# Fitting a minibinder to aminoalkylphosphonate N-acetyltransferase

This site on aminoalkylphosphonate N-acetyltransferase from Pseudomonadota sets oily leucine and phenylalanine side chains among positively charged arginines. A binder must cover the former while leaving the latter water or polar partners.

Target sequence: MSTRLLDLTRKEWHIADAALRHADTDADKRACYAVMRELRPHLQSEAEFMERIARAADESYRMLAARDEPDGEVVALAGYRFQENLVYGKFLYVDDLVSAEGQRGKRWGERLLKALDAVAEEAGCARLVLDTGMANALAQRFYFRQGLVTGALRFGKAIGSVA

Starting 75-residue minibinder: MSDFDDLTEEEIRARLELIAANPAALEQFFAVSLADPRIPPSVVEEAASKWRATRDPEAIRPLLFSVPDDDDRLN

Predicted starting complex, target first:
Amino acid sequence: MSTRLLDLTRKEWHIADAALRHADTDADKRACYAVMRELRPHLQSEAEFMERIARAADESYRMLAARDEPDGEVVALAGYRFQENLVYGKFLYVDDLVSAEGQRGKRWGERLLKALDAVAEEAGCARLVLDTGMANALAQRFYFRQGLVTGALRFGKAIGSVA
Amino acid sequence: MSDFDDLTEEEIRARLELIAANPAALEQFFAVSLADPRIPPSVVEEAASKWRATRDPEAIRPLLFSVPDDDDRLN
């Protein structure tokens, strides 16, 4: 069975946690901006965020948002996409994972990852993969506790600019 | 208040074994545990000593489950 990665973006995945739902409408995506900015402060405006999300959607990017109340504000989110390469086959990559300040200790990160584990399984992914900064020891510890382990180092360099 | 109340003992053991299976990953886990100010350094040191003496993944269980609230600012 061969399913194009982009087709997976439009599927209605089963999400068992009632506080979590995908942000698929423009209104729901805009509601994610404030929390996403806490993780990505370089996003200068909601308009820029929406433009970047629209481009990322062409590569299967989607957001799963947490709300304490059905009509309440977004309090946490995970941005993710499906990828395929020769090393992992088909996998779910978590681009972004963040809870709003003041929401720490409510286990939103754990709840979001559990939901994405289920999405990855339903999609037929072999792995769930993410990166975090080498300086972010608390996030690294959190991921170990969630059943992830470090498998590789990511090396990068800037292209075409000199700081 | 208990982290991982919904995990079975089998699931907990599997996480301990996953961490312990790769020496580099285990050393990273010790290092990031030492960086958490809510964990007394002696707890980390005792777990590491017991691991080196026994090579039993149970040695690291205290680092998995004896911590205060998680920090959800992750990635």

All structures and effects were computed from models of the interface, not measured by experiment. Each variant was made from the best design so far. Replaced residues are the binder's, and the partners they touch are the target's.

## The arginine-bearing helix and its neighboring loops

The first variant had tyrosine in place of Ile39, which touched Arg141, and glutamate in place of Leu64, which lay against Arg145. It was predicted to be strongly deleterious. No reliable pose emerged; a charge at position 64 may have been a poor substitute for hydrocarbon, even near arginine.

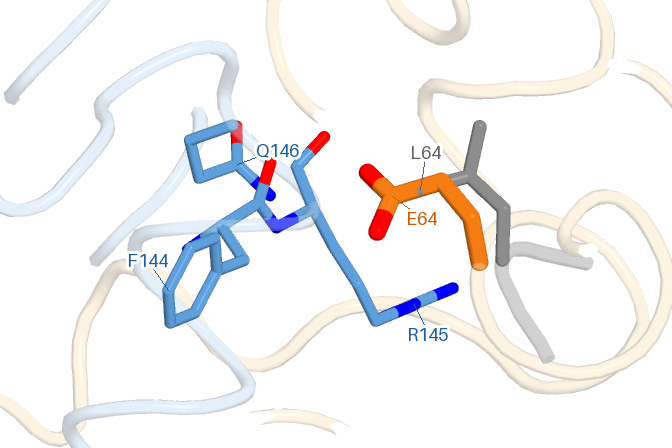
Glutamate in place of Leu64, overlaid on the earlier pose near Phe144, Arg145 and Gln146, with the old side chain gray, the new orange and target residues blue. These views use one predicted model apiece and draw its polar contacts as dashes; the text counts only contacts that most of the models share.

Next came alanine in place of Val32, which contacted Ala137, Gln140 and Arg141, and glutamine in place of Asp36, beside Leu138. The pair was predicted to boost binding and was kept. Ala32 settled against Ala135 and Ala137, while Gln36 stayed on Leu138. Less bulk may have let the binder's helix sit closer, and an uncharged amide may better suit a neighboring leucine.

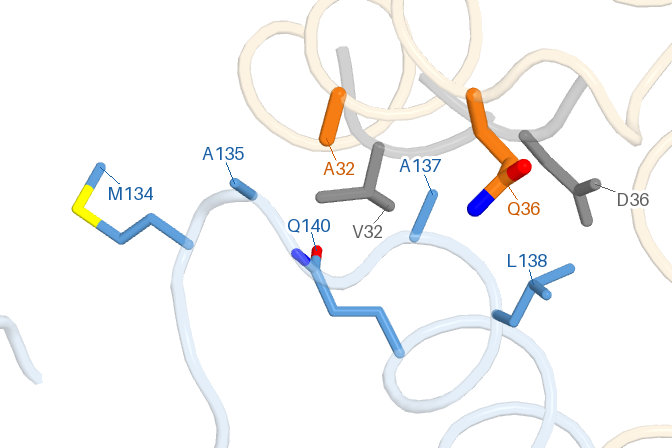
Alanine in place of Val32 and glutamine in place of Asp36, near target Ala135, Ala137 and Leu138.

Glutamine in place of Asp3, which grazed Arg107, was combined with phenylalanine in place of Leu64, now on Arg141 and Phe144, and glutamate in place of Asp71, on Leu138. Predicted binding diminished sharply. Phe64 retained leucine's partners, but Glu71 made no lasting contact. Either that loss or the ring's bulk could have been responsible.

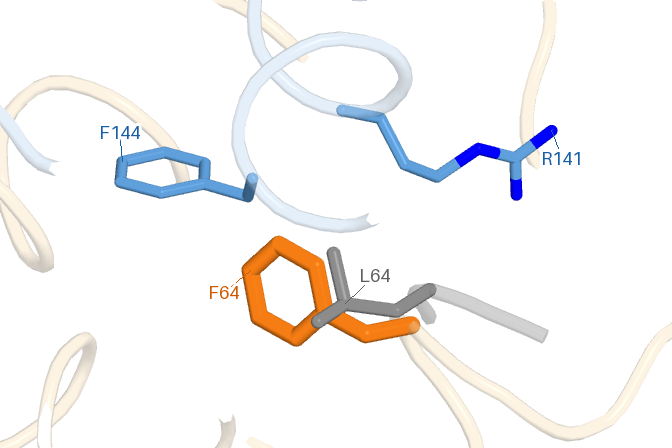
Phenylalanine in place of Leu64, near target Arg141 and Phe144.

Another variant put glutamine in place of Phe4, which brushed Arg107, and phenylalanine in place of Ala32, against Ala135 and Ala137. This was predicted to be deleterious. Gln4 leaned on Arg107, and Phe32 reached Met134, which the binder's Gln28 no longer touched, suggesting crowding.

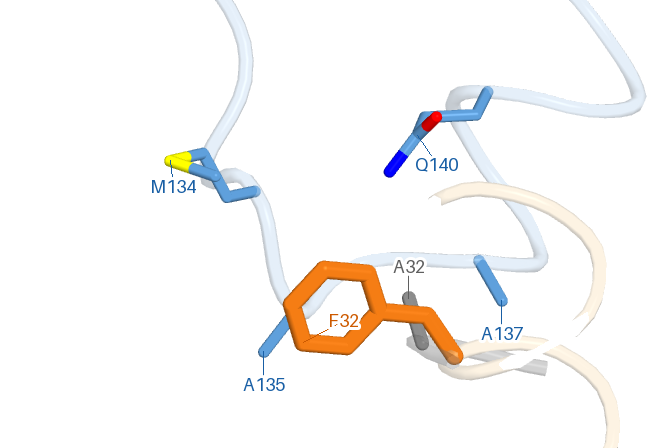
Phenylalanine in place of Ala32, near target Met134, Ala135 and Ala137.

Alanine in place of Leu7 and tyrosine in place of Phe65, both near Arg145, accompanied asparagine in place of Asp70, which formed a salt bridge with Arg104. The set was predicted to be neutral and was not kept. Tyr65 still met Arg145, while Asn70 only skimmed Gly105, so the bridge was probably dispensable.

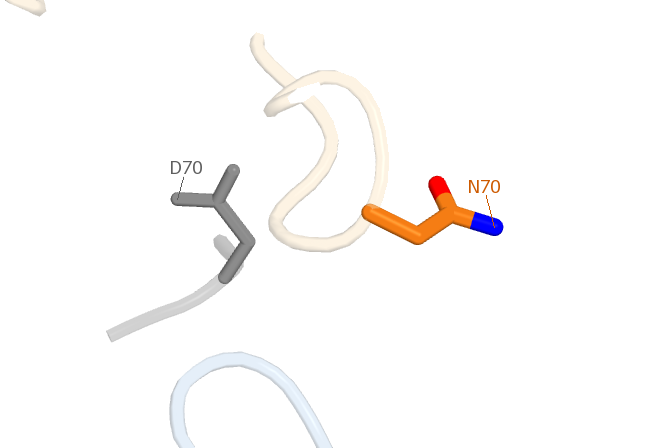
Asparagine in place of the binder's Asp70.

Lysine went in place of Leu63, at the edge of Arg141, and asparagine in place of Val67, which touched that arginine and hydrogen-bonded to it through the backbone. Binding was predicted to diminish. Asn67 lost the hydrogen bond, and Lys63 brought a positive charge near the arginine, either of which might have hurt.

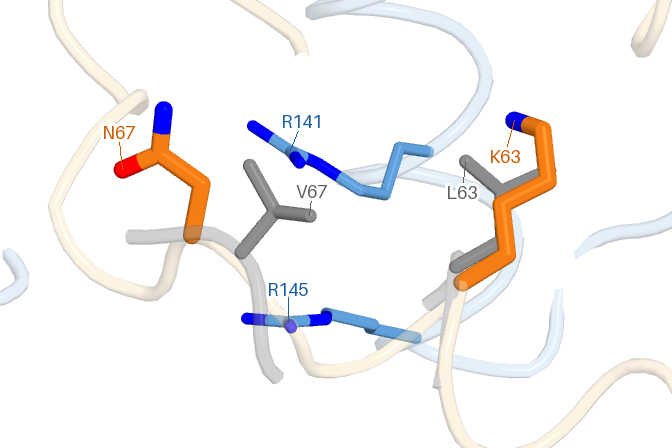
Asparagine in place of Val67 and lysine in place of Leu63, near target Arg141 and Arg145.

Serine was then tried in place of both Leu64, on Arg141 and Phe144, and Asp70, paired with Arg104. The predicted effect was severely deleterious, with no dependable pose. Since an earlier variant had tolerated losing Asp70's charge, the missing leucine was the likelier cause.

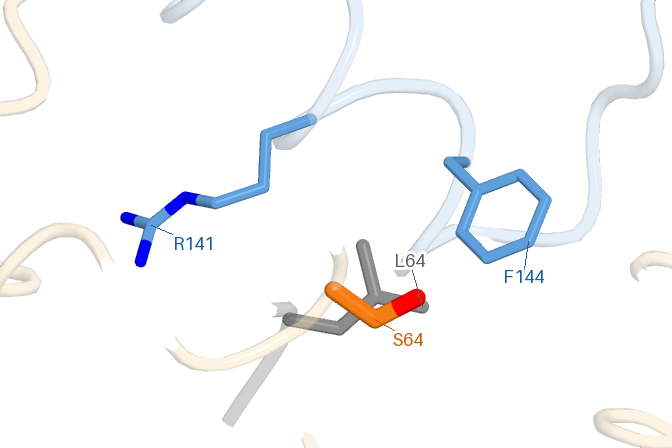
Serine in place of Leu64, near target Arg141 and Phe144.

## The rim and the binder's two ends

One variant combined serine in place of Asp3, which grazed Arg107, glycine in place of Leu18, which grazed Gly147 and Val149, and valine in place of Ile19, on Phe144. Predicted to be beneficial, it became the best design so far. Ser3 rested against Arg107, Val19 held Phe144, and the binder's Arg73 gained a salt bridge to Glu101. Smaller side chains may have eased the fit, though none could be credited alone.

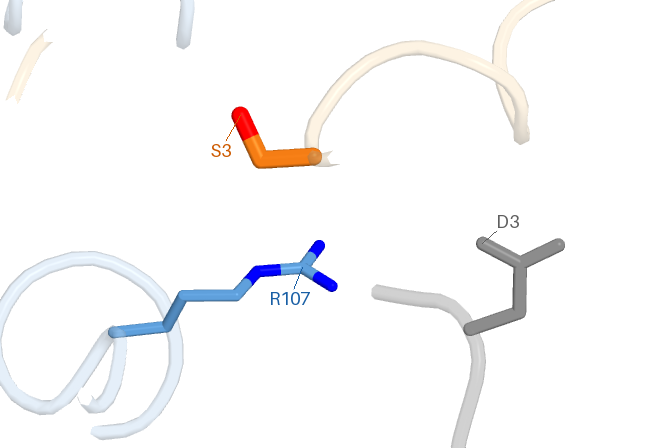
Serine in place of Asp3, near target Arg107.

Tyrosine in place of Phe4 and tryptophan in place of Phe65, both on Arg145, came with lysine in place of Arg73, which lay near Glu101 and Arg104. The prediction was neutral, and none was retained. Both new rings stayed on Arg145, while Lys73 had no stable partner. Losing attraction to Glu101 perhaps offset relief from repulsion by Arg104.

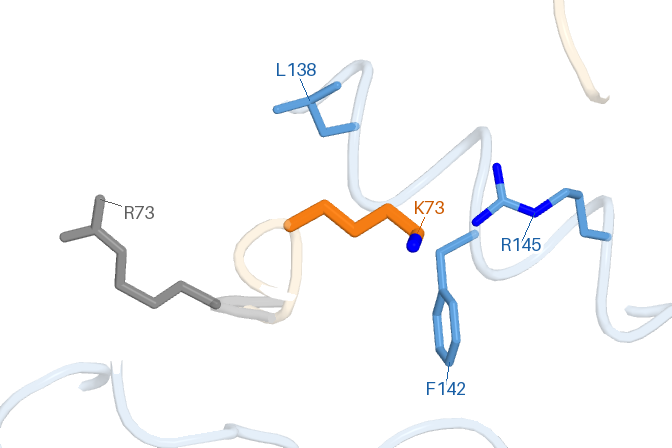
Lysine in place of Arg73, with target Leu138, Phe142 and Arg145.

Glutamate was next in place of the same Arg73, alongside leucine in place of Phe4, on Arg145, and alanine in place of Gly18, bordering Val149. Predicted binding was essentially unchanged, so the best design so far stood. Leu4 added contact with Glu110, and Glu73 touched the target only lightly. Position 73 apparently did not require a positive charge.

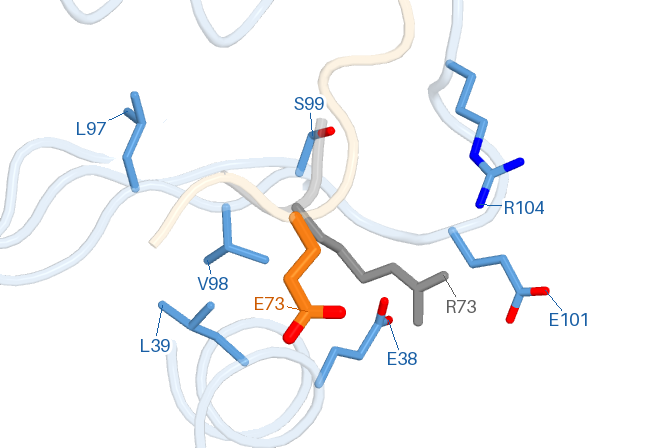
Glutamate in place of Arg73, with target Glu38, Leu39, Leu97, Glu101 and Arg104.

Glycine in place of Met1, which had no regular partner, was paired with leucine in place of Val67, whose backbone bonded to Arg141 and Arg145. Together they were predicted to boost binding and were carried forward. Gly1 merely brushed Arg107, and Leu67 Arg141. However, the binder's Asp71 gained contact with Phe142, and its Arg73 and Leu74 made backbone hydrogen bonds to Ser99. The benefit may have come indirectly, from a reseated tail.

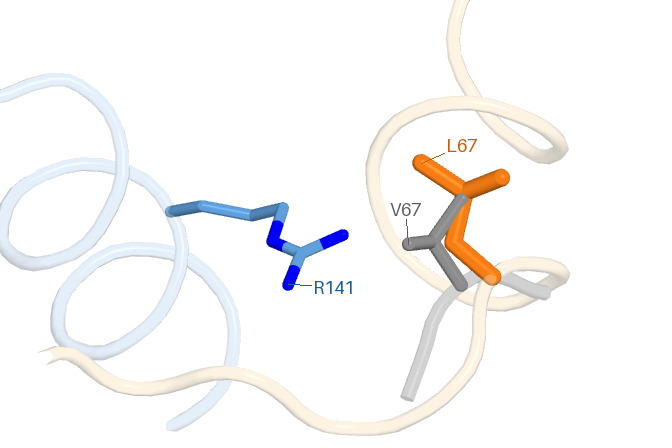
Leucine in place of Val67, near target Arg141.

## The central helix and the tail's pocket

Tryptophan in place of Arg15, which hydrogen-bonded to the backbone of Arg145, joined glutamine in place of Leu64, on Arg141 and Phe144. This was predicted to diminish binding greatly, and the binder could not be placed reliably. Tryptophan may have disrupted the hydrogen bond, but losing Leu64 was again a plausible cause.

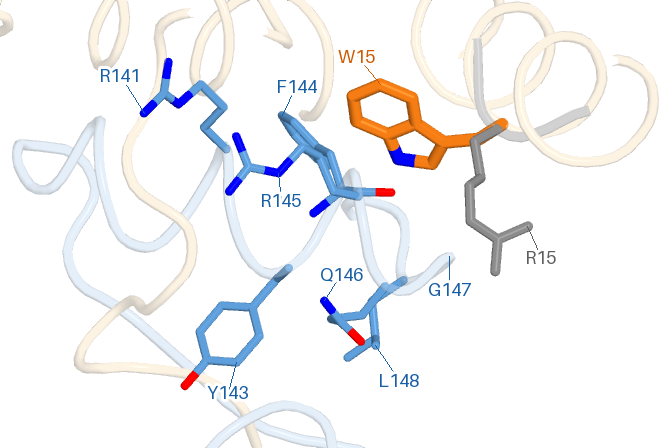
Tryptophan in place of Arg15, overlaid on the earlier pose near target Phe144, Arg145 and Gly147.

In the tail, alanine went in place of Asp69, salt-bridged to Arg145, and phenylalanine in place of Leu74, nestled among Leu97, Ala139, Phe142 and Tyr143. The pair was predicted to be highly deleterious and gave no trustworthy pose. The ring may have overfilled the pocket, or the bridge may have mattered.

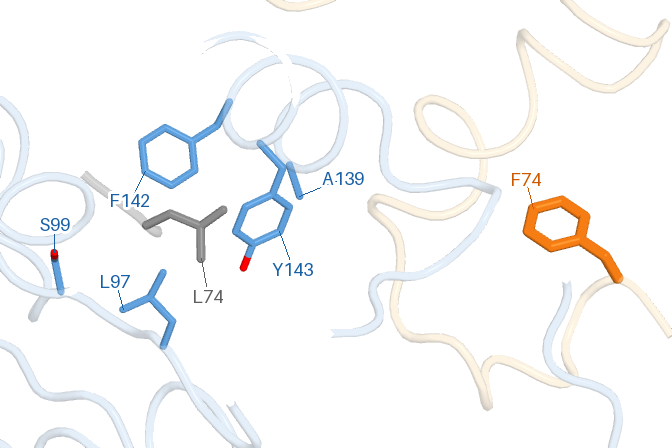
Phenylalanine in place of Leu74, overlaid on the earlier pose near target Leu97, Ala139, Phe142 and Tyr143.

Alanine in place of Leu64, on Arg141 and Phe144, was tried with threonine in place of Asp72, which hydrogen-bonded to Asn136. Predicted binding fell steeply, leaving the pose uncertain. Alanine is nonpolar but probably too short to reproduce leucine's packing, although the change at 72 could have contributed.

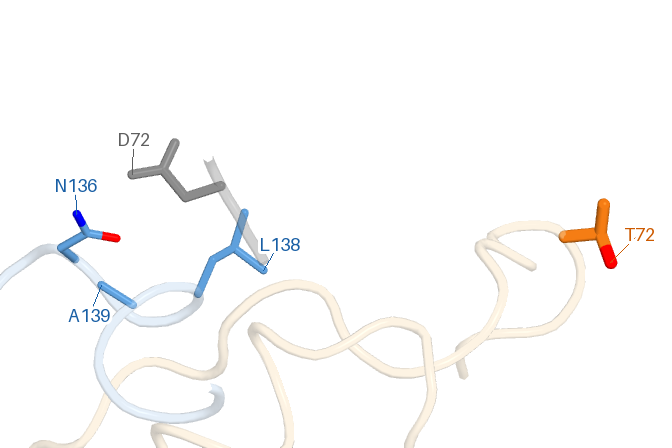
Threonine in place of Asp72, overlaid on the earlier pose near target Asn136, Leu138 and Ala139.

Then came phenylalanine in place of Asp70, now on Leu138, and valine in place of Asp71, which touched Phe142 and formed a salt bridge with Arg145. These were predicted to be strongly deleterious, with no convincing pose. Removing both acids plausibly left the nearby arginines less well compensated.

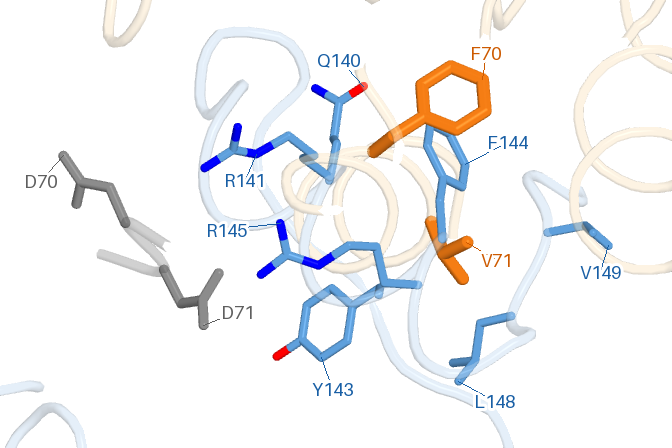
Valine in place of Asp71 and phenylalanine in place of Asp70, overlaid on the earlier pose near target Arg141, Phe144 and Arg145.

## Around target Phe144 and Leu138

Leucine returned in place of Gly18, by Val149, and isoleucine in place of Val19, on Phe144, together with isoleucine in place of Leu67, by Arg141. The combination was predicted to diminish binding. Ile67 made a backbone hydrogen bond to Arg141, but the pose shifted, and the binder lost bonds from Ser3 to Glu110 and from Arg73 to Ser99. Local gains seemingly came at a distant cost.

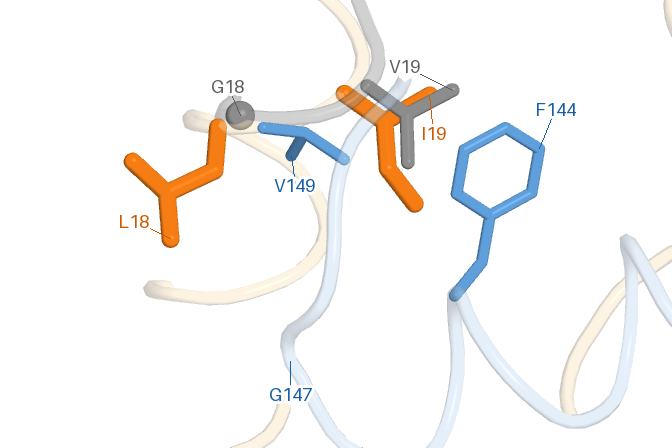
Isoleucine in place of Val19 and leucine in place of Gly18, near target Phe144, Gly147 and Val149.

A further variant had threonine in place of Phe4, on Arg145, serine in place of Gly18, by Val149, and tryptophan in place of Leu63, which skimmed Arg141. A large loss of binding was predicted. With no reliable pose, the contacts could not reveal why.

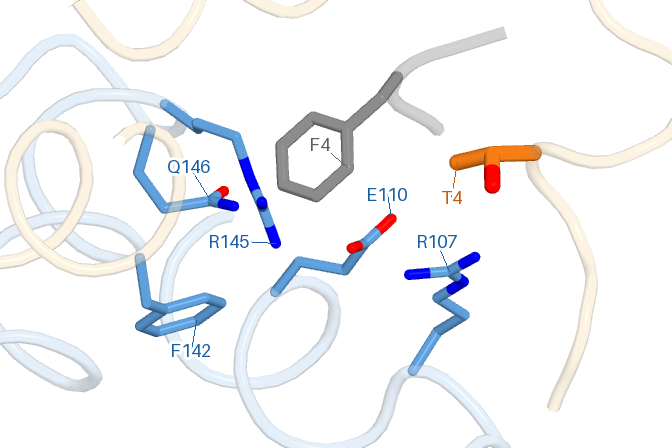
Threonine in place of Phe4, overlaid on the earlier pose near target Arg107, Glu110 and Arg145.

Tryptophan went in place of the binder's Arg38, on Leu138, and histidine in place of Asp72, bonded to Asn136. The result was predicted to be deleterious. Trp38 stayed on Leu138, but His72 turned to Glu101 and Arg104, and the tail lost its bonds to Ser99. Histidine may have drawn the tail out of position.

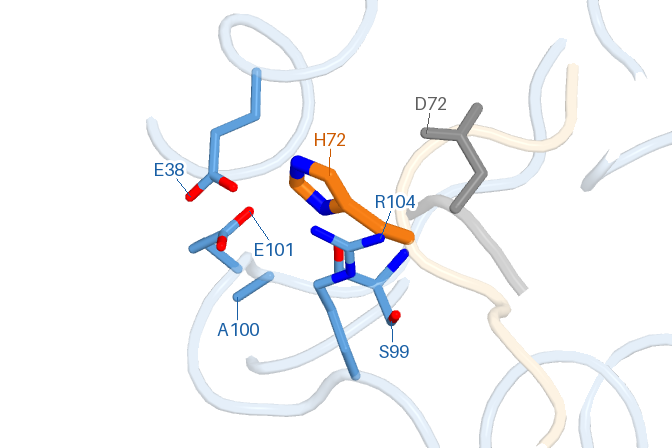
Histidine in place of Asp72, near target Ser99, Glu101 and Arg104.

Alanine in place of both Leu7, which brushed Arg145, and Asp71, which touched Phe142 and paired with Arg145, accompanied leucine in place of Phe29, which spanned Ala137, Gln140, Arg141 and Phe144. Binding was predicted to diminish severely. Leu29 reached only Gln140 and Phe144, and Ala71 moved to Leu138. Since alanine at 7 had been tolerated earlier, the lost ring or salt bridge was the likelier explanation.

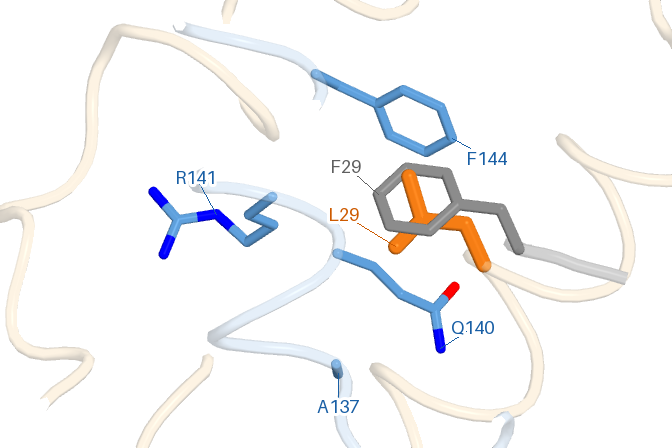
Leucine in place of Phe29, near target Ala137, Gln140, Arg141 and Phe144.

## The whole interface

The best design overall carried Gly1, Ser3, Gly18, Val19, Ala32, Gln36 and Leu67. It was predicted to bind far better than the start, with a confidently modelled interface.

Final sequence: GSSFDDLTEEEIRARLEGVAANPAALEQFFAASLAQPRIPPSVVEEAASKWRATRDPEAIRPLLFSLPDDDDRLN

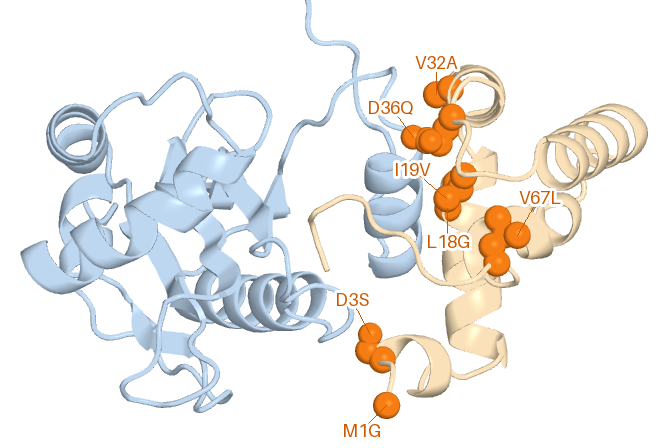
The final complex, with the target pale blue, the binder pale orange and side chains that differ from the start as orange spheres.

The predictions favored nonpolar cover around target Phe144, supplied by the binder's Val19, Phe29 and Leu64, with Arg15 bonding to the backbone of Arg145. In the tail, they favored leucine at 74 in the pocket by Phe142, aspartates at 69 and 71 facing Arg145, Asp72 beside Asn136, and a backbone able to pair with Ser99. Small residues suited binder positions 18 and 32, while 65 accepted other aromatics and 73 either charge.

Because replacements always came in groups, these individual preferences remain inferences. The predictions argued against extra bulk at 32 or 74, and most consistently against replacing Leu64 or Asp71: every variant that changed either was expected to bind far worse.